The target was a RidA family protein from Pseudomonadota. Its binding site was a largely helical surface with flanking loops, where acidic and basic side chains mixed with a few hydrophobic ones.

Target sequence: MRKQTVEIGKENAVYGTSSRAFEKYGYSPAVKANGLLFIAGTVGVRPDGAVPDSVEEQSELAFRRLSEILRLEGLTMADLVEVVSYHVDIGNNLKDFIPAKERYFENPFPTWTIIGVEALARPALKVEIRSIAVLRT

Starting binder, a 118-residue nanobody: QVQLVESGGGLVQPGGSLRLSCAASGFTFSKYHMIWVRQAPGKGPEWIAYIYSSIAEYRDDSTKGRFTISRDNAKNTLYLQMTSLKPEDTALYYCARFKFVRRRIEYRGPGTQVTVSS

In silico complex, binder last:
């Protein structure tokens, strides 16, 4: 199989109400191909669908979702090879993201691009994290 | 030096409640994920819940409905509120500092015994 999708079940506690968004909006949480796991952007949404005001809380939630995708595939954050994070109002908000990044990563680090954007898909979102992992056999 | 000390265990009847506490020292408590783990006689360790700030996750639905993890960063204390206790909840309960990156326990306390019996 050249391409294999990852599914998040409707009962997933980390995604909560967001578990239905993939079918509704026509995308996969992640896709496996050529020994890599391509992970759709994760965002800071609580299981009940609310977006907290705090960038630190959004960052923790976005990393919780990323970690959950990795867990479902038998991986950890240590298997990430590339990360891109997107930040609304980066000049003011990056400082509140960095502590979460430091909590979730250690050597050896993935590559990382940090970029400011005008907006994300929902007006309240301040951070989104796209990444690629290497699969274990 | 990192220190974690649990308290609040004991003997309780089925249906009862207990509140476990974990006093932390030797590190900046508020900056770390904390986890409760239990180990019943003859079984391997079983994680219960972990928390950073006010954001908690629970291992399964039955413990989530009966067990609540919380923390007070000002008091450097982690809590586990247990209700509707059952004999199968009998175990040594310990708190630990948890690193998400490889899902590992860095430091743990000696634990507090919870025994649920008539």
């Amino acid at each position: 199989m050249r391409k294999q999708t990852v599914e998040i079940g409707k009962e997933n506690a980390v995604y909560g109400t967001s578990s239905r968004a993939f079918e509704k909006y026509g995308y996969s949480p992640a896709v496996k191909a050529n020994g890599l796991l391509f992970i759709a952007g994760t965002v800071g949404v609580r299981p009940d669908g609310a977006v907290p005001d705090s960038v630190e809380e959004q960052s923790e939630l976005a990393f919780r979702r990323l970690s959950e995708i990795l867990r479902l595939e038998g991986l950890t954050m240590a298997d990430l090879v590339e990360v891109v994070s997107y930040h609304v109002d980066i000049g003011n908000n990056l400082k509140d993201f960095i502590p979460a990044k430091e909590r979730y990563f250690e050597n050896p680090f993935p590559t990382w691009t940090i970029i400011g954007v005008e907006a994300l898909a929902r007006p309240a979102l301040k951070v989104e994290i796209r990444s690629i992992a290497v699969l274990r056999t | 030096q990192v220190q974690l000390v649990e308290s609040g265990g004991g003997l309780v009847q089925p249906g009862g409640s207990l509140r476990l506490s974990c006093a932390a020292s030797g590190f900046t408590f508020s900056k770390y994920h904390m986890i409760w783990v239990r180990q019943a006689p003859g079984k391997g360790p079983e994680w219960i819940a972990y928390i950073y700030s006010s954001i908690a996750e629970y291992r399964d639905d039955s413990t989530k409905g009966r067990f609540t993890i919380s923390r007070d960063n000002a008091k450097n204390t982690l809590y586990l509120q247990m209700t509707s206790l059952k004999p199968e909840d009998t175990a040594l309960y310990y708190c630990a500092r948890f690193k998400f990156v490889r899902r590992r326990i860095e430091y743990r306390g000696p634990g507090t015994q919870v025994t649920v019996s008539s």

Numbering is sequential along each chain and follows no antibody scheme. In the starting model, CDR1 and CDR2 sat around target E60, R64 and R103, while CDR3 reached across target Y104 toward T76, M77 and E106. All structures and outcomes were computed, and none was confirmed by experiment. Each variant was built on the best design so far, called the parent sequence.

## Variant 1: H33→R, I55→E

With H33→R and I55→E, the binder was expected to bind far less tightly, and no reliable pose emerged. In CDR1, H33 had hydrogen-bonded to target E60 and Y104, while I55 in CDR2 had rested against target E57, E60 and L61. Glutamate probably suited that acidic patch poorly, though either substitution could have been responsible.

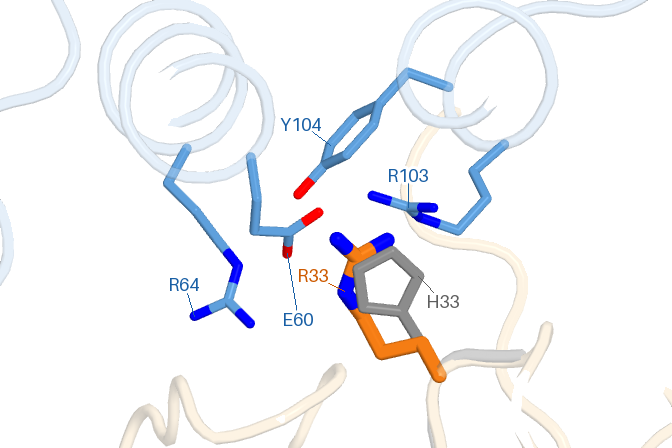
H33→R laid onto the parent's pose, with the old side chain gray, the new one orange, and target E60, R64, R103 and Y104 blue. Each close-up shows one of several predicted models, with close polar atoms joined by dashes; the text counts only contacts that most of the models share.

## Variant 2: I51→T, I55→V

The CDR2 substitutions I51→T and I55→V made predicted binding worse. I51 had only grazed target R64, and threonine found no stable contact. The shorter V55 still met target E60 and L61 but lost the packing against target E57 and a backbone hydrogen bond to R64, which may explain the decline.

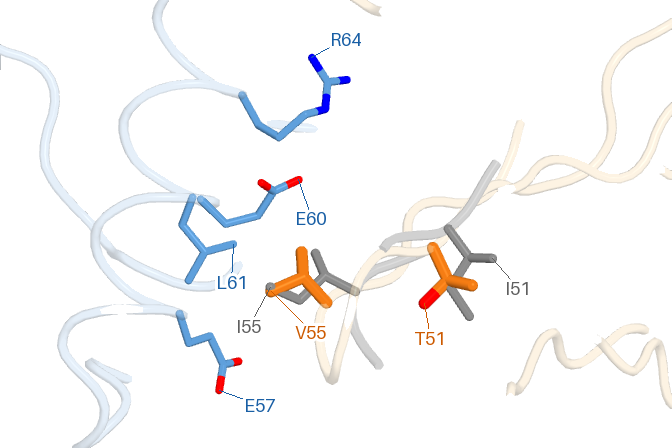
I55→V and I51→T near target E57, E60, L61 and R64.

## Variant 3: V101→M, R103→T

V101→M and R103→T likely gave a far poorer binder than the parent sequence. In CDR3, V101 had made backbone hydrogen bonds to target T76 and M77 and nestled against Y104, F105 and E106. Binder R103 had hydrogen-bonded to target S67. The variant could not be placed confidently, perhaps because methionine crowded a space suited to valine.

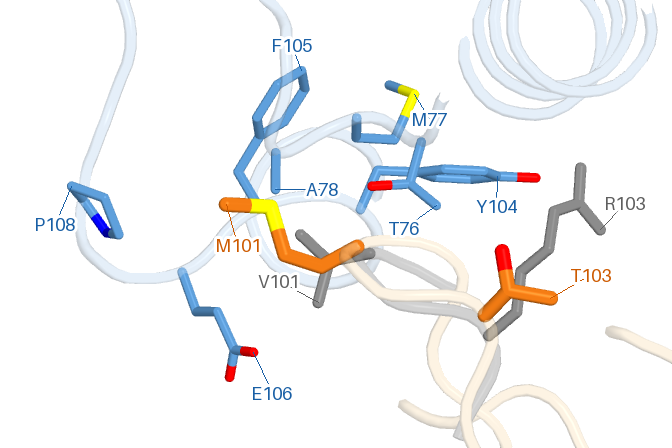
V101→M and R103→T with target T76, M77, Y104, F105 and E106.

## Variant 4: H33→D, K99→N

Under H33→D and K99→N, modelled binding was far worse, with no dependable pose. Aspartate put a negative charge where histidine had bonded to target E60, so repulsion was plausible. K99 in CDR3 had only brushed target E102, R103 and E106, but its share of the loss could not be separated.

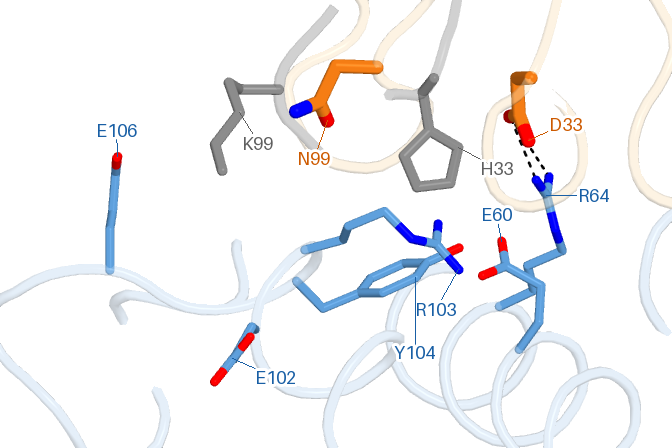
H33→D and K99→N with target E60, E102, R103, Y104 and E106.

## Variant 5: H33→M

With H33→M alone, the binder was expected to bind much less tightly. No convincing complex formed. Methionine offered bulk but no substitute for the ring's hydrogen bonds to target E60 and Y104, suggesting that those bonds helped anchor the binder.

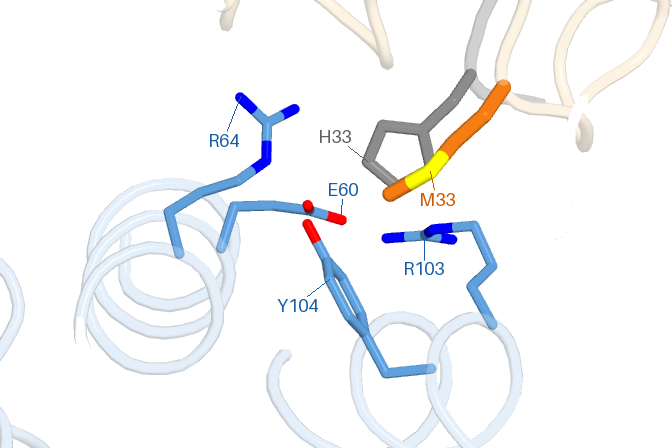
H33→M beside target E60, R64, R103 and Y104.

## Variant 6: Y52→R

Y52→R made the binder far worse in the prediction and left its placement uncertain. This CDR2 tyrosine had lain against target E60 and R103 and hydrogen-bonded to target E56 and R103. Arginine removed the ring and may also have been repelled by the target's own arginine.

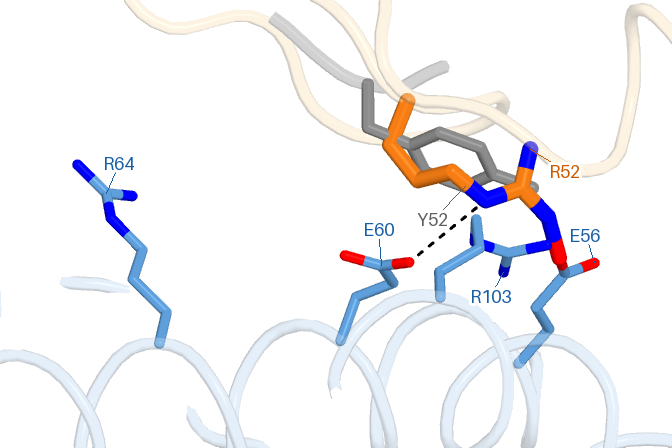
Y52→R among target E56, E60, R64 and R103.

## Variant 7: Y52→F

Y52→F was likely on par with the parent sequence, which stayed unchanged. Phenylalanine gave up both hydrogen bonds but kept the packing against target E60 and R103. The ring therefore seemed to matter more than the hydroxyl.

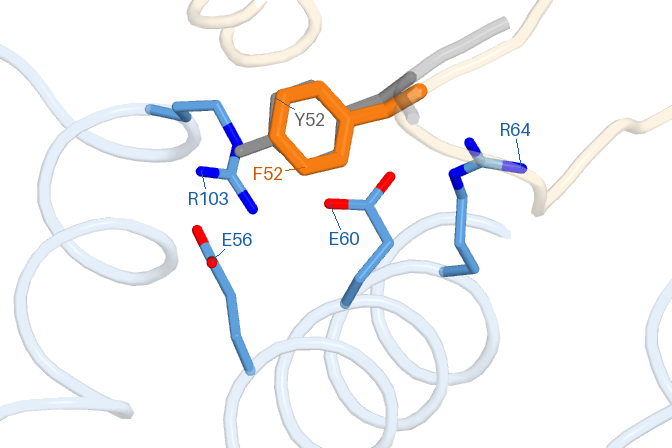
Y52→F among target E56, E60, R64 and R103.

## Variant 8: R102→I

Under R102→I, computed binding was worse. The CDR3 arginine had leaned on target A78 and formed a salt bridge with target E106, which isoleucine hardly reached. Binder K99 picked up a bridge to that glutamate, but binder V101 lost its contacts with target T76 and F105. The cost may have come from this disturbance of the loop.

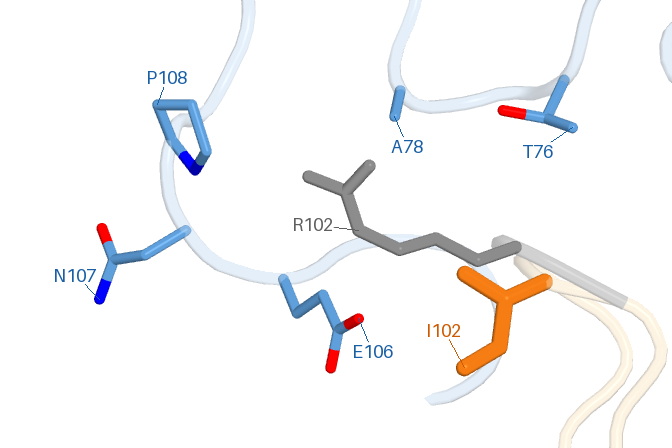
R102→I near target T76, A78 and E106.

## Variant 9: E57→W, F100→R

With E57→W and F100→R, much weaker binding was expected, and no pose was trustworthy. Binder E57, in CDR2, had skimmed target A13, V14 and R64, whereas F100 in CDR3 had packed against target R64, S67 and Y104. Trading that ring for a positive charge beside R64 was a plausible cause, though it was never tested alone.

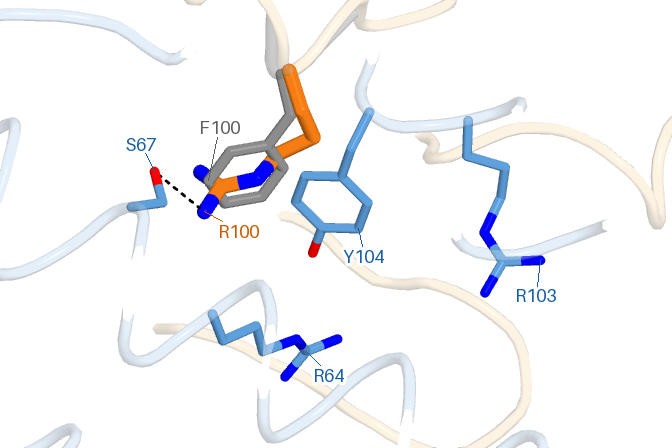
F100→R with target R64, S67, R103 and Y104.

## Variant 10: Y50→E, Y52→W

Y50→E and Y52→W together made predicted binding far worse. Binder Y50 had rested on target R64, and Y52 on target E60 and R103. Tryptophan may have been too large, or glutamate poorly accommodated in CDR2, but without a reliable pose the cause remained open.

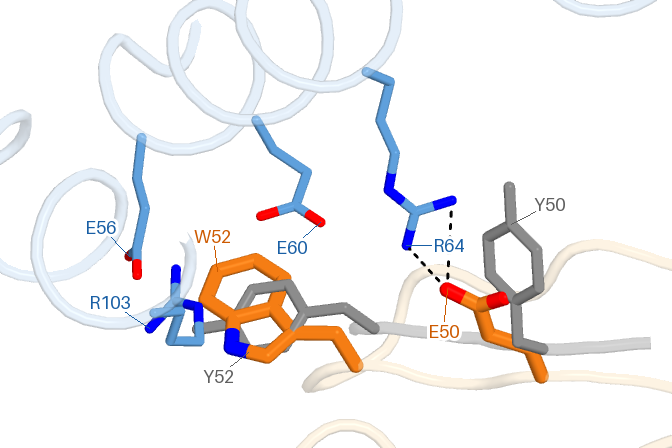
Y52→W and Y50→E near target E56, E60, R64 and R103.

## Variant 11: H33→S, E57→L

H33→S with E57→L likely produced a much poorer binder, with no settled position on the target. Serine was probably too short to reach both target E60 and Y104 as histidine had. Leucine also removed a negative charge near target R64.

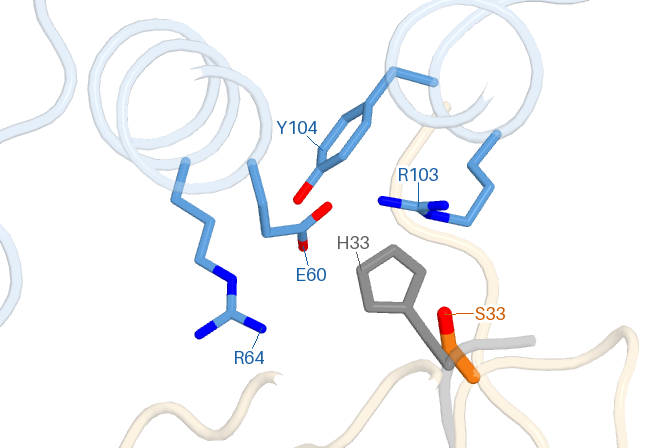
H33→S beside target E60, R64, R103 and Y104.

## Variant 12: E57→V

Under E57→V, modelled binding was worse. Valine packed against target V14 and R64, which glutamate had only skimmed. However, binder F100 lost contact with target R64, and binder R104 lost its salt bridge to target E106. The added packing apparently did not repay those losses or the missing charge.

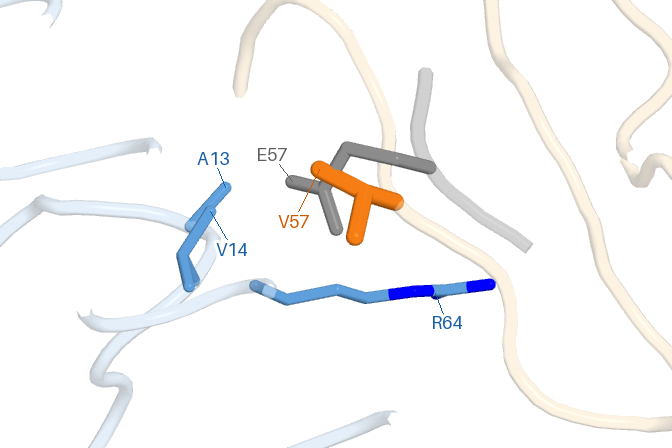
E57→V facing target A13, V14 and R64.

## Variant 13: Y50→Q

With Y50→Q, the binder was expected to bind more tightly, and this became the parent sequence. Glutamine scarcely touched target R64, where tyrosine had packed, and binder H33 stopped packing against target R103. These losses did not explain the gain, although a slimmer polar side chain may have left R64 more room.

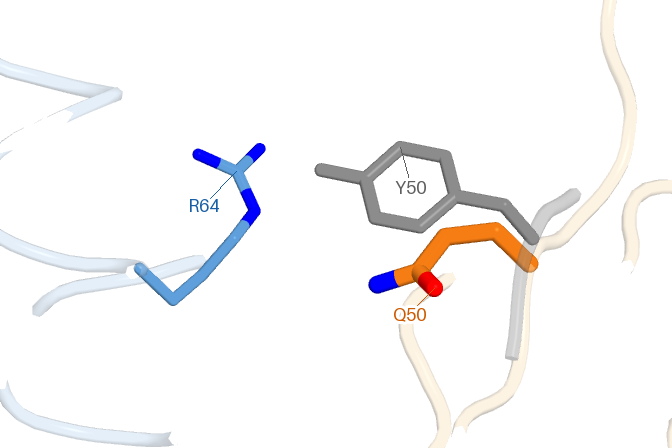
Y50→Q next to target R64.

## Variant 14: Y52→F, R103→N

Y52→F and R103→N made predicted binding better, and both were carried forward. F52 kept the ring contacts with target E60 and R103. Binder R103 had packed against target R71 and bonded to the backbone of L75, whereas asparagine only brushed that area. Binder V101 gained a backbone hydrogen bond with target A78. Since Y52→F had been neutral earlier, relief of repulsion between the arginines was a reasonable guess, but R103→N was not tested alone.

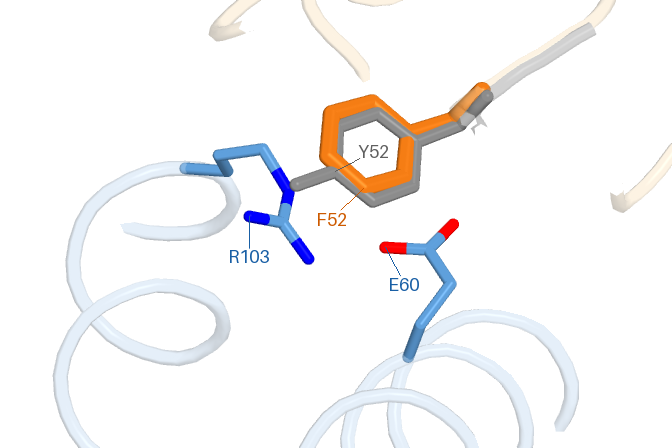
Y52→F against target E60 and R103.

## Variant 15: H33→K, V101→W

H33→K and V101→W likely gave a far poorer binder than the new parent sequence, with no credible pose. Flexible lysine probably could not reproduce histidine's bonds to target E60 and Y104. Bulky tryptophan may have pushed the CDR3 backbone away from target T76, M77 and A78.

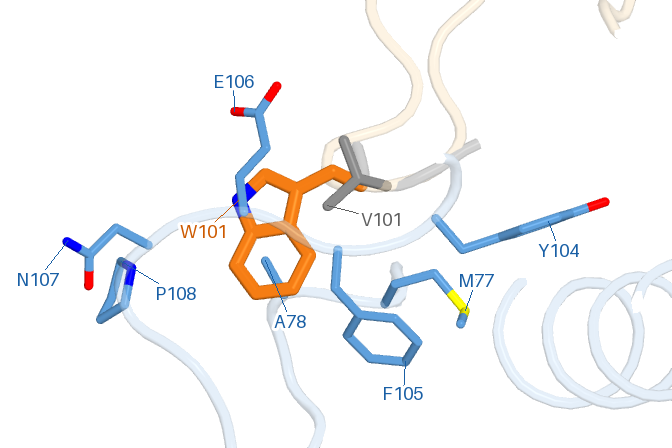
V101→W with target M77, A78, Y104, F105 and E106.

## Variant 16: H33→I

Under H33→I, computed binding was far worse. Isoleucine packed against target E60 and Y104 but hydrogen-bonded to neither, and binder V101 lost its backbone bond with target M77. New contacts from binder K31, F52 and S53 did not compensate, again suggesting that filling the space at position 33 was not enough.

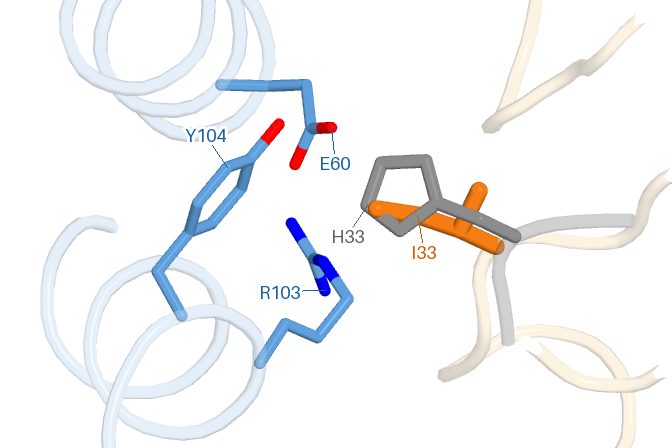
H33→I against target E60, R103 and Y104.

## Variant 17: K99→N, N103→R

With K99→N and N103→R, the binder was expected to bind far less tightly and could not be placed reliably. K99 had lightly touched target E102 and R103, and N103 had grazed target R71, L75 and T76. Such faint contacts did not explain so large a drop. Earlier parents had tolerated arginine at 103, which cast suspicion on K99→N without isolating it.

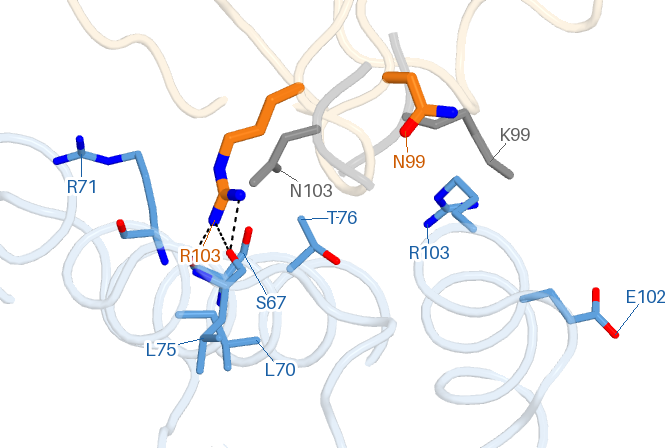
N103→R and K99→N with target R71, L75, T76, E102 and R103.

## Variant 18: R102→D

R102→D made no clear difference to predicted binding and was not kept. Aspartate lay against target T76, giving up arginine's contact with target A78 and its salt bridge to target E106. Binder R104 bridged to that glutamate instead, perhaps cushioning the charge reversal. Unlike isoleucine, aspartate also preserved binder V101's contacts with target T76 and F105, although the backbone bond with A78 was lost.

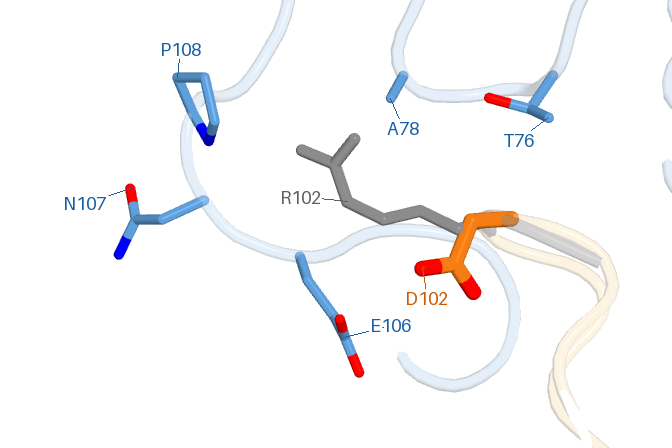
R102→D near target T76, A78 and E106.

## The resulting design

The best design was variant 14, carrying Y50→Q, Y52→F and R103→N. It was predicted to bind far better than the starting nanobody, with moderate confidence in the modelled interface.

Final sequence: QVQLVESGGGLVQPGGSLRLSCAASGFTFSKYHMIWVRQAPGKGPEWIAQIFSSIAEYRDDSTKGRFTISRDNAKNTLYLQMTSLKPEDTALYYCARFKFVRNRIEYRGPGTQVTVSS

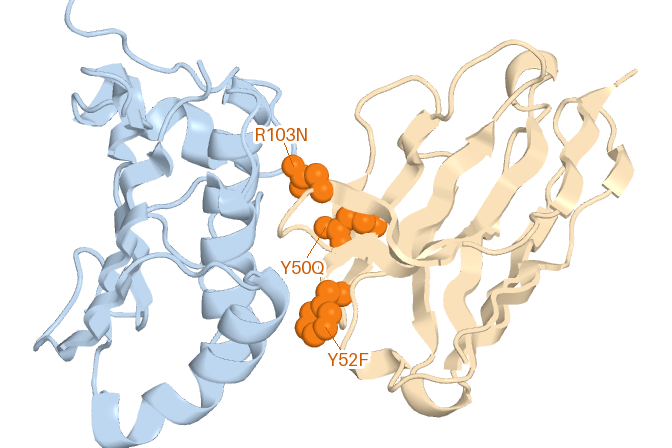
The whole final complex, with the target pale blue, the binder pale orange and the side chains that differ from the start as orange spheres.

## What the predictions favored

The predictions favored histidine at binder position 33, hydrogen-bonded to target E60 and Y104. Every variant that replaced it fared far worse, including both single substitutions. At binder 52, tyrosine or phenylalanine supplied a flat ring against target E60 and R103, and the hydroxyl was dispensable.

Binder I55, F100 and V101 provided further hydrophobic packing, with the V101 backbone bonding to target T76, M77 and A78. These residues and binder K99 looked worth keeping, although they were only changed alongside others. Glutamate was preferred over valine at binder 57 and formed a salt bridge with target R64 in the final model.

The best design also had neutral polar side chains at binder 50 and 103, near target R64 and R71, while position 102 accepted either arginine or aspartate. The models argued against arginine at 52, isoleucine at 102 and, less directly, charges at 55 or 100 and larger side chains at 101.